The target is an NADH:ubiquinone oxidoreductase-like 20kDa subunit domain-containing protein from the Asgard group.

Target sequence: MKLRFLITSLTSCTGCITALISLDIFPQFLERTKIEHFPFIFDNLNIKECDIALVEGCVSEKNQIKYLHEIRKNAKKLYAFGTCAAFGGILSLSNKKEAYPISKFVDVDGVIPGCPPPAILLGNCLLKLVENKKLKLNLKNMCSTCPLSNQVPLGLSLTIKKIKPRNDEIQFPEENLSCFLNDEILCLGPVTRDGCDHLCIHYGLPCEGCLGPVSKDFTSNFINFLSLFNLSKDLRKYKGIYNRFSKSLLGGKI

Starting minibinder sequence: MSIKEIVEKILEKVEYEIEHGHEKYSHEDLQDMEIGKILIKTFYELGDEEKVLGVIKFAKRKIEN

A model of the two together, with the target as the first chain:
């Protein structure tokens, strides 16, 4: 029996929707499911009962809260689709506009993280969802599979002096790069869920945390990580970098 | 006009507007046009004419906006 899906966006760049429809398995997903609501296809604004709701984007307007509650009411399971929906995302950094994860207003049954979710992660999530199964997200941080992970010395400096290499310092993993933390460059890999195949690392840039934290105790773990590098003392210097994707989730605590 | 001809005409128009409309359309509208393009192609290849027409209606609204 085909599960009924609702797919929609709140305030977003629509990058997660684009990632979804661009998957090579997306046609098979369409054939295995019944799409009851998808504003890119249907004019019908009435929310019907559905088995699974995928909500992309953050909450930034009051009318979205009412819409979100109506979705929650009609969905058997509701998932935060993408980092904006899950954690507030990059829009949460705006001083002119409040942006909140959807979990601030409704209970969610799970999260599909990423900005956008990596194709392999998203594909595996969809396979679980069409069978009405729990999502199976990686329980390890980015360092577990990072190409630079074998180059972190035990006596590393716990100091951060810059947020990225200079253009003439950029090296690629094929060139036996040192871990960014060895070079006193901020990398959020230790507190970020693995699953993106280290795209930024392969471009010579440190992890900025777009897949979000690994565990439910993320605020404490994140604060502990920042304290280890004495970054809590210099948080204003690194504002918009350490919390780029998690500001709303941290709730102003840091 | 056949569904094939309708699809070919709208895809040509959407592709033109995406390529030449950076000063005419917001980034959000251009992104929505890209989504519409992908969905039209997908549903047309699946033979789902109802959904093709629905996405065409969505895409036309973005171009008219």

All structures and binding effects described here are computed predictions, not measurements.

## Variant 1: I38V, V55I, R61K

Q: The binder's I38 rests on target I21, its V55 rests on target I41, and its R61 forms a salt bridge with target D43. Do I38V, V55I and R61K together improve, impair or maintain binding?

A: They likely impair it severely, and no reliable bound pose emerges. Even conservative changes may spoil a close fit, though none can be blamed individually.

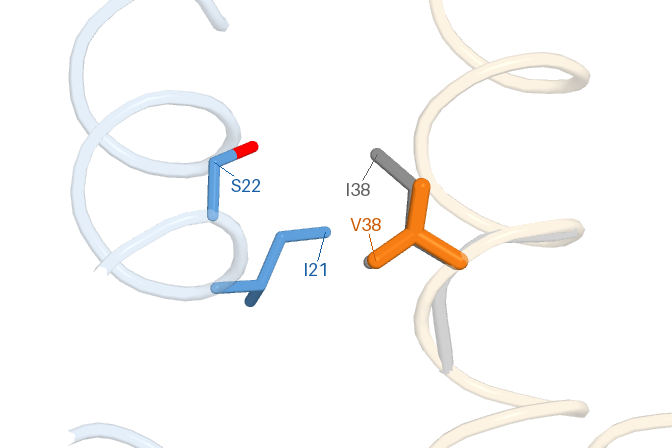
I38V overlaid on the earlier pose, with the old side chain gray, the new one orange, and target I21 and S22 blue. These views use one predicted model apiece and draw its polar contacts as dashes; some don't hold up in repeat predictions, and the text doesn't count them.

## Variant 2: V55T

Q: Binder V55, in helix 3, lies against target I41. What is the net effect of V55T alone?

A: A net loss in predicted binding. The pose shifts and T55 meets target F42. Despite some new contacts elsewhere, binder I35 loses target T14 and I17, and binder L39 loses target F38. This disturbed packing may explain the decline.

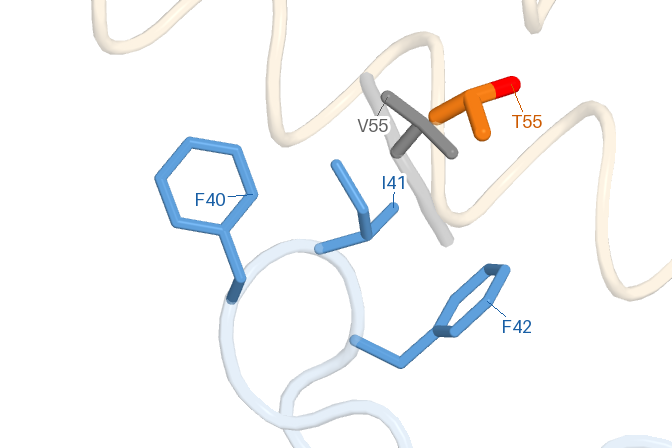
V55T with target F40, I41 and F42.

## Variant 3: Q31T

Q: Binder Q31, in helix 2, hydrogen-bonds to target T18. Does Q31T sacrifice binding strength?

A: Yes, predicted strength falls sharply, and the binder cannot be placed with confidence. Threonine is probably too short to keep that bond.

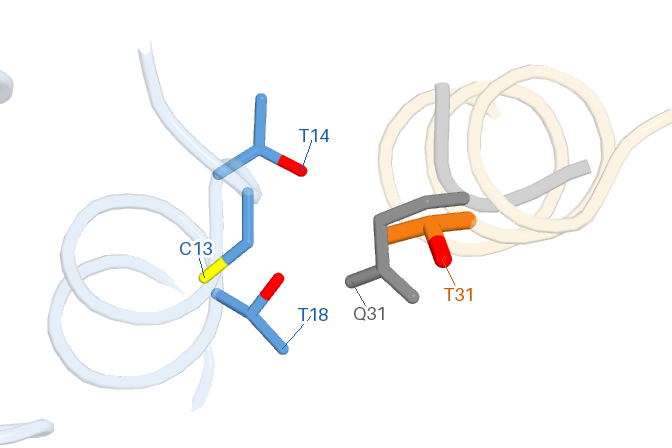
Q31T with target C13, T14 and T18.

## Variant 4: Q31H, I35V, K57L

Q: The binder's Q31 bonds to target T18, its I35 nestles among target T14, I17, I21 and F40, and its K57 pairs with target D43. What impact do Q31H, I35V and K57L have?

A: Computed binding strength decreases greatly, leaving no dependable pose. Altered hydrogen bonding, reduced bulk and a lost charge could each contribute.

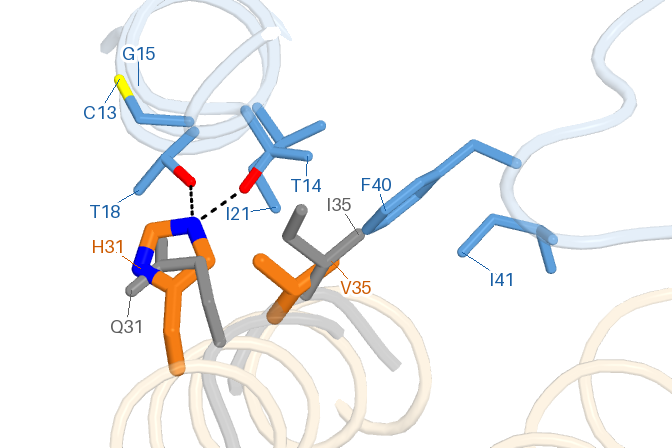
I35V and Q31H with target C13, T14, T18, I21 and F40.

## Variant 5: G54N

Q: Binder G54, in helix 3, only grazes target I41. Does G54N improve, impair or maintain binding?

A: It likely maintains it. Asparagine also just brushes target I41, apparently adding little. The starting sequence remains the best design so far.

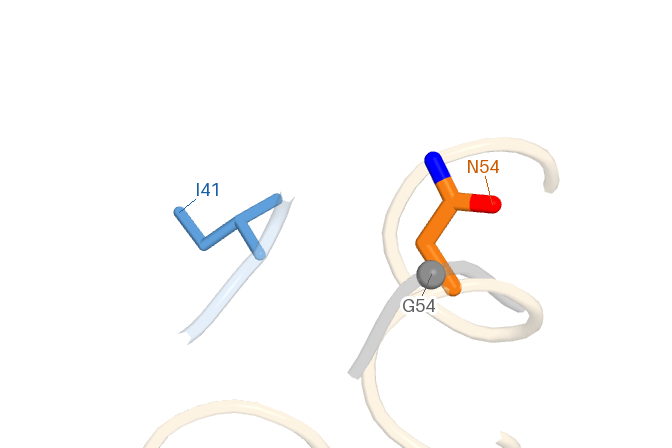
G54N with target I41.

## Variant 6: I35F, I38L, F58G

Q: Binder I35 and I38 share target I21, while binder I35 and F58 share target F40. What is the net effect of I35F, I38L and F58G?

A: A large predicted loss, with no convincing complex. A ring at 35 may crowd the interface, while glycine at 58 removes a packing side chain and may loosen helix 3. The effects cannot be separated.

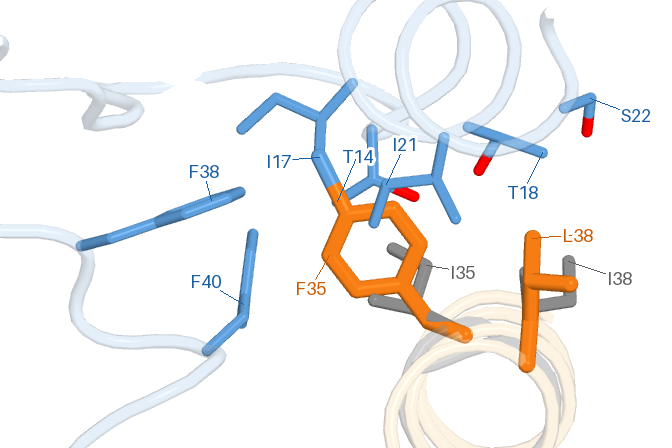
I35F and I38L with target T14, I17, I21, F38 and F40.

## Variant 7: I35M

Q: From helix 2, binder I35 touches target T14, I17, I21 and F40. Does I35M sacrifice binding strength?

A: Yes, much of the modelled strength goes, and the pose becomes uncertain. Methionine is also hydrophobic, so isoleucine's compact, branched shape seems to matter.

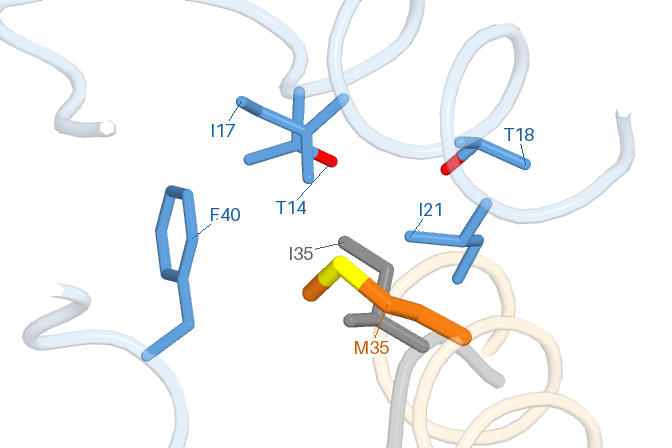
I35M with target T14, I17, T18, I21 and F40.

## Variant 8: D32N, T42I, V55T

Q: The binder's D32 skims target T14 and F40, its T42 meets target F26, and its V55 meets target I41. How do D32N, T42I and V55T affect binding strength?

A: Predicted strength decreases steeply, with no trustworthy pose. V55T alone does less harm, suggesting that one or both helix 2 changes add to the loss.

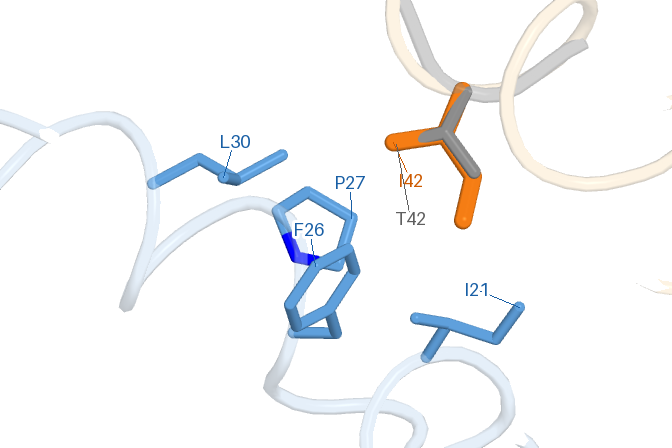
T42I overlaid on the earlier pose, with target I21, F26, P27 and L30.

## Variant 9: L39S, K51N, K57M

Q: Binder L39 sits against target I21, F26 and F38, while binder K51 and K57 engage target I41 and D43 respectively. Do L39S, K51N and K57M improve, impair or maintain binding?

A: They likely impair it badly, and placement is unreliable. Small, polar serine probably suits that oily patch poorly, but losing either lysine could also matter.

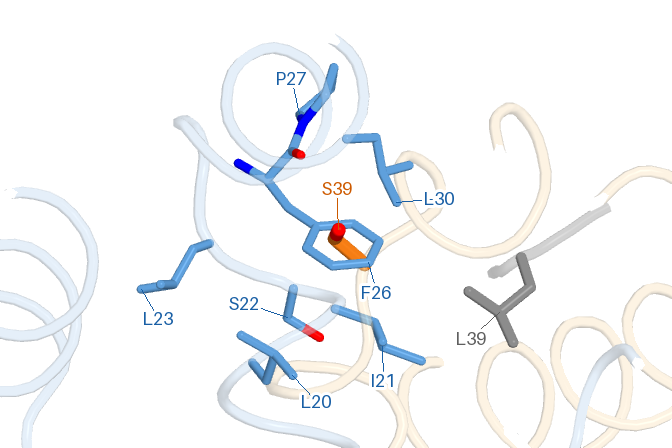
L39S overlaid on the earlier pose, with target residues including I21, F26 and L30.

## Variant 10: F43Q

Q: Binder F43, in helix 2, presses on target L30 and I41. What is the net effect of F43Q?

A: A heavy loss in computed binding, without a credible pose. A polar amide is presumably a poor partner for these aliphatic side chains.

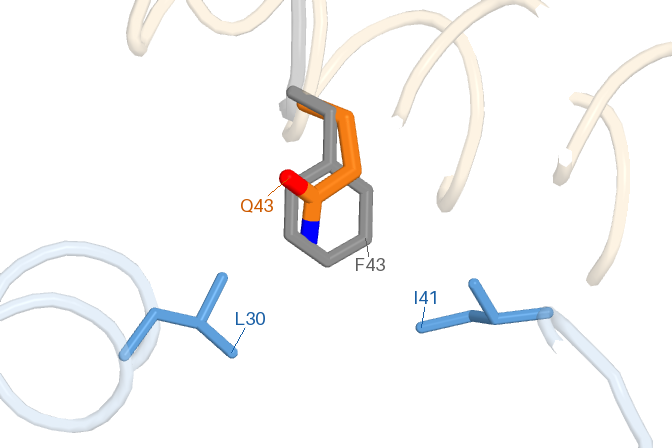
F43Q overlaid on the earlier pose, with target L30 and I41.

## Variant 11: I38K, L53I, G54N

Q: The binder's I38 leans on target I21, its L53 has no consistent target partner, and its G54 brushes target I41. Do I38K, L53I and G54N sacrifice binding strength?

A: Yes, the expected sacrifice is large, and no clear pose remains. G54N is neutral alone, so suspicion falls on a charge beside target I21 or on altered binder packing at 53.

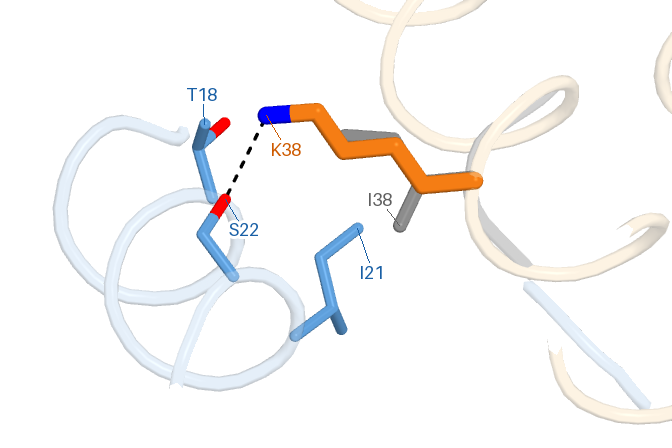
I38K with target T18, I21 and S22.

## Variant 12: F43I

Q: Consider again binder F43, against target L30 and I41. What impact does F43I have?

A: Predicted binding strength decreases drastically, and the binder's position is unresolved. Hydrophobicity alone seems insufficient; isoleucine's branch next to the backbone may fit this site poorly.

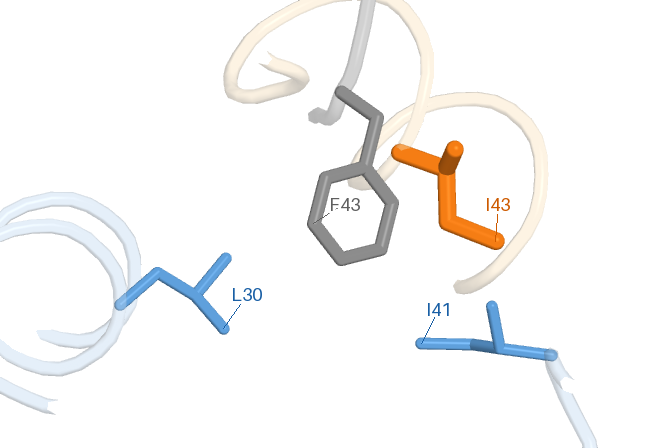
F43I overlaid on the earlier pose, with target L30 and I41.

## Variant 13: R61Y

Q: Binder R61, in helix 3, makes a salt bridge to target D43. Does R61Y improve, impair or maintain binding?

A: It likely impairs it greatly, yielding no reliable complex. Tyrosine lacks the positive charge that complements aspartate, which plausibly explains the loss.

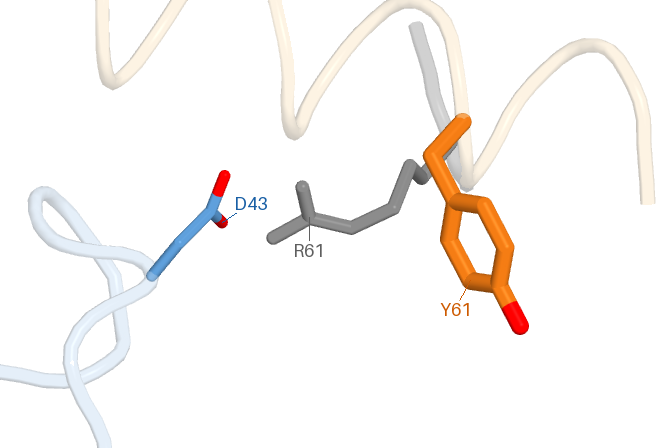
R61Y overlaid on the earlier pose, with target D43.

## Variant 14: K51H

Q: Binder K51, in helix 3, lies along target I41. What is the net effect of K51H?

A: A large net loss is predicted, with the pose in doubt. Histidine's ring may be unable to copy the packing of lysine's long, flexible chain.

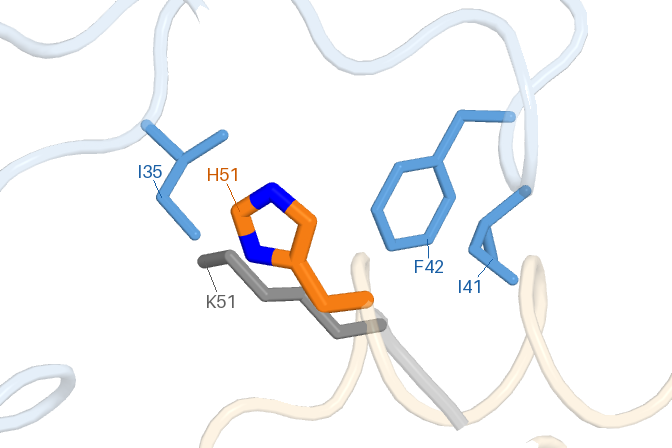
K51H with target I35, I41 and F42.

## Variant 15: E28Q

Q: Binder E28, in helix 2, makes no lasting contact with the target. Does E28Q sacrifice binding strength?

A: No, predicted strength improves. Q28 settles against target C13 and hydrogen-bonds to target T14. A neutral amide, able to donate hydrogen bonds, probably suits these uncharged loop residues better than a carboxylate does. E28Q is carried forward in the best design so far.

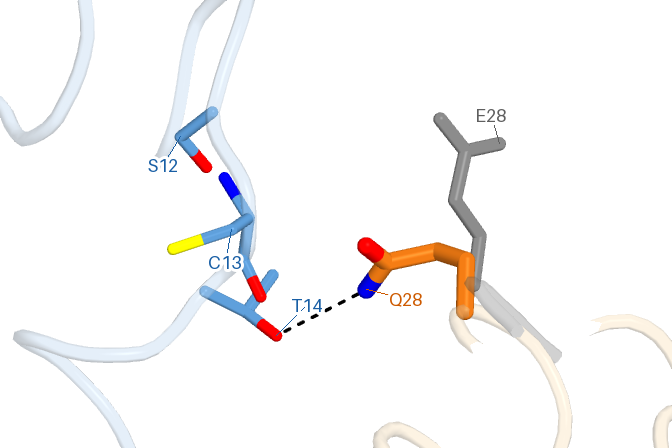
E28Q with target S12, C13 and T14.

## Variant 16: G36A, F43L, V55T

Q: The binder's G36, in helix 2, has no regular target contact, its F43 touches target L30 and I41, and its V55 touches target I41. What is the impact of adding G36A, F43L and V55T?

A: Predicted binding strength increases, and all three changes are kept. L43 retains target I41 but leaves target L30, and T55 hydrogen-bonds to the backbone of target F40. Binder D32 and L39 gain packing against target F40, with L39 also reaching target I41.

A36 still lacks a target partner but may steady its helix. No single change earns the credit, and since V55T alone hurts the starting design, its effect appears to depend on context.

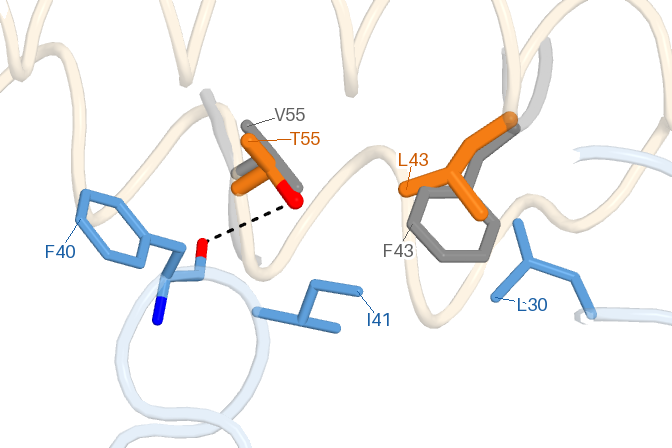
F43L and V55T with target L30, F40 and I41.

## The resulting design

Variant 16, carrying E28Q, G36A, F43L and V55T, is best overall. It has a confidently modelled interface and is predicted to bind far better than the start.

Final sequence: MSIKEIVEKILEKVEYEIEHGHEKYSHQDLQDMEIAKILIKTLYELGDEEKVLGTIKFAKRKIEN

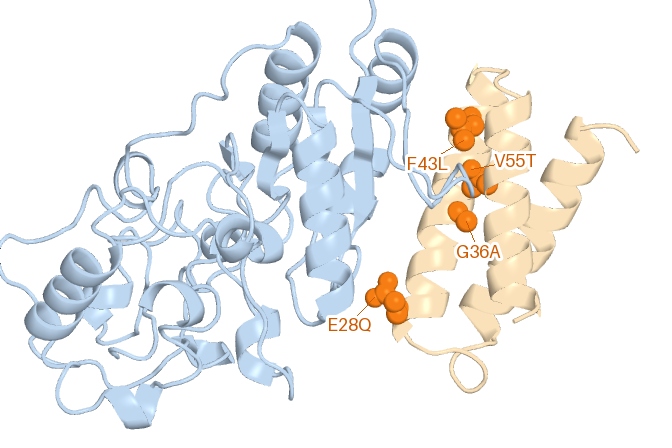
The final complex, with the target pale blue, the binder pale orange and the changed side chains as orange spheres.

## What this target wants

The predictions favor a closely fitted hydrophobic face on binder helix 2: I35, I38 and L39 around target I21, with binder T42 and L46 along the target helix bearing F26 and P27. Binder position 43 accepts phenylalanine or, in the final combination, leucine. Glutamines at 28 and 31 supply hydrogen bonds to target T14 and T18.

On helix 3, they favor binder K51 against target I41, binder F58 against target F40, and positive side chains at 57 and 61 facing target D43. Threonine at 55 is favored only alongside the other final changes. Several of these preferences rest on modelled contacts or grouped changes alone.

The clearest changes to avoid are those predicted to be very costly by themselves: shortening 31 to threonine, reshaping 35 to methionine, placing glutamine or isoleucine at 43, and replacing K51 with histidine or R61 with tyrosine.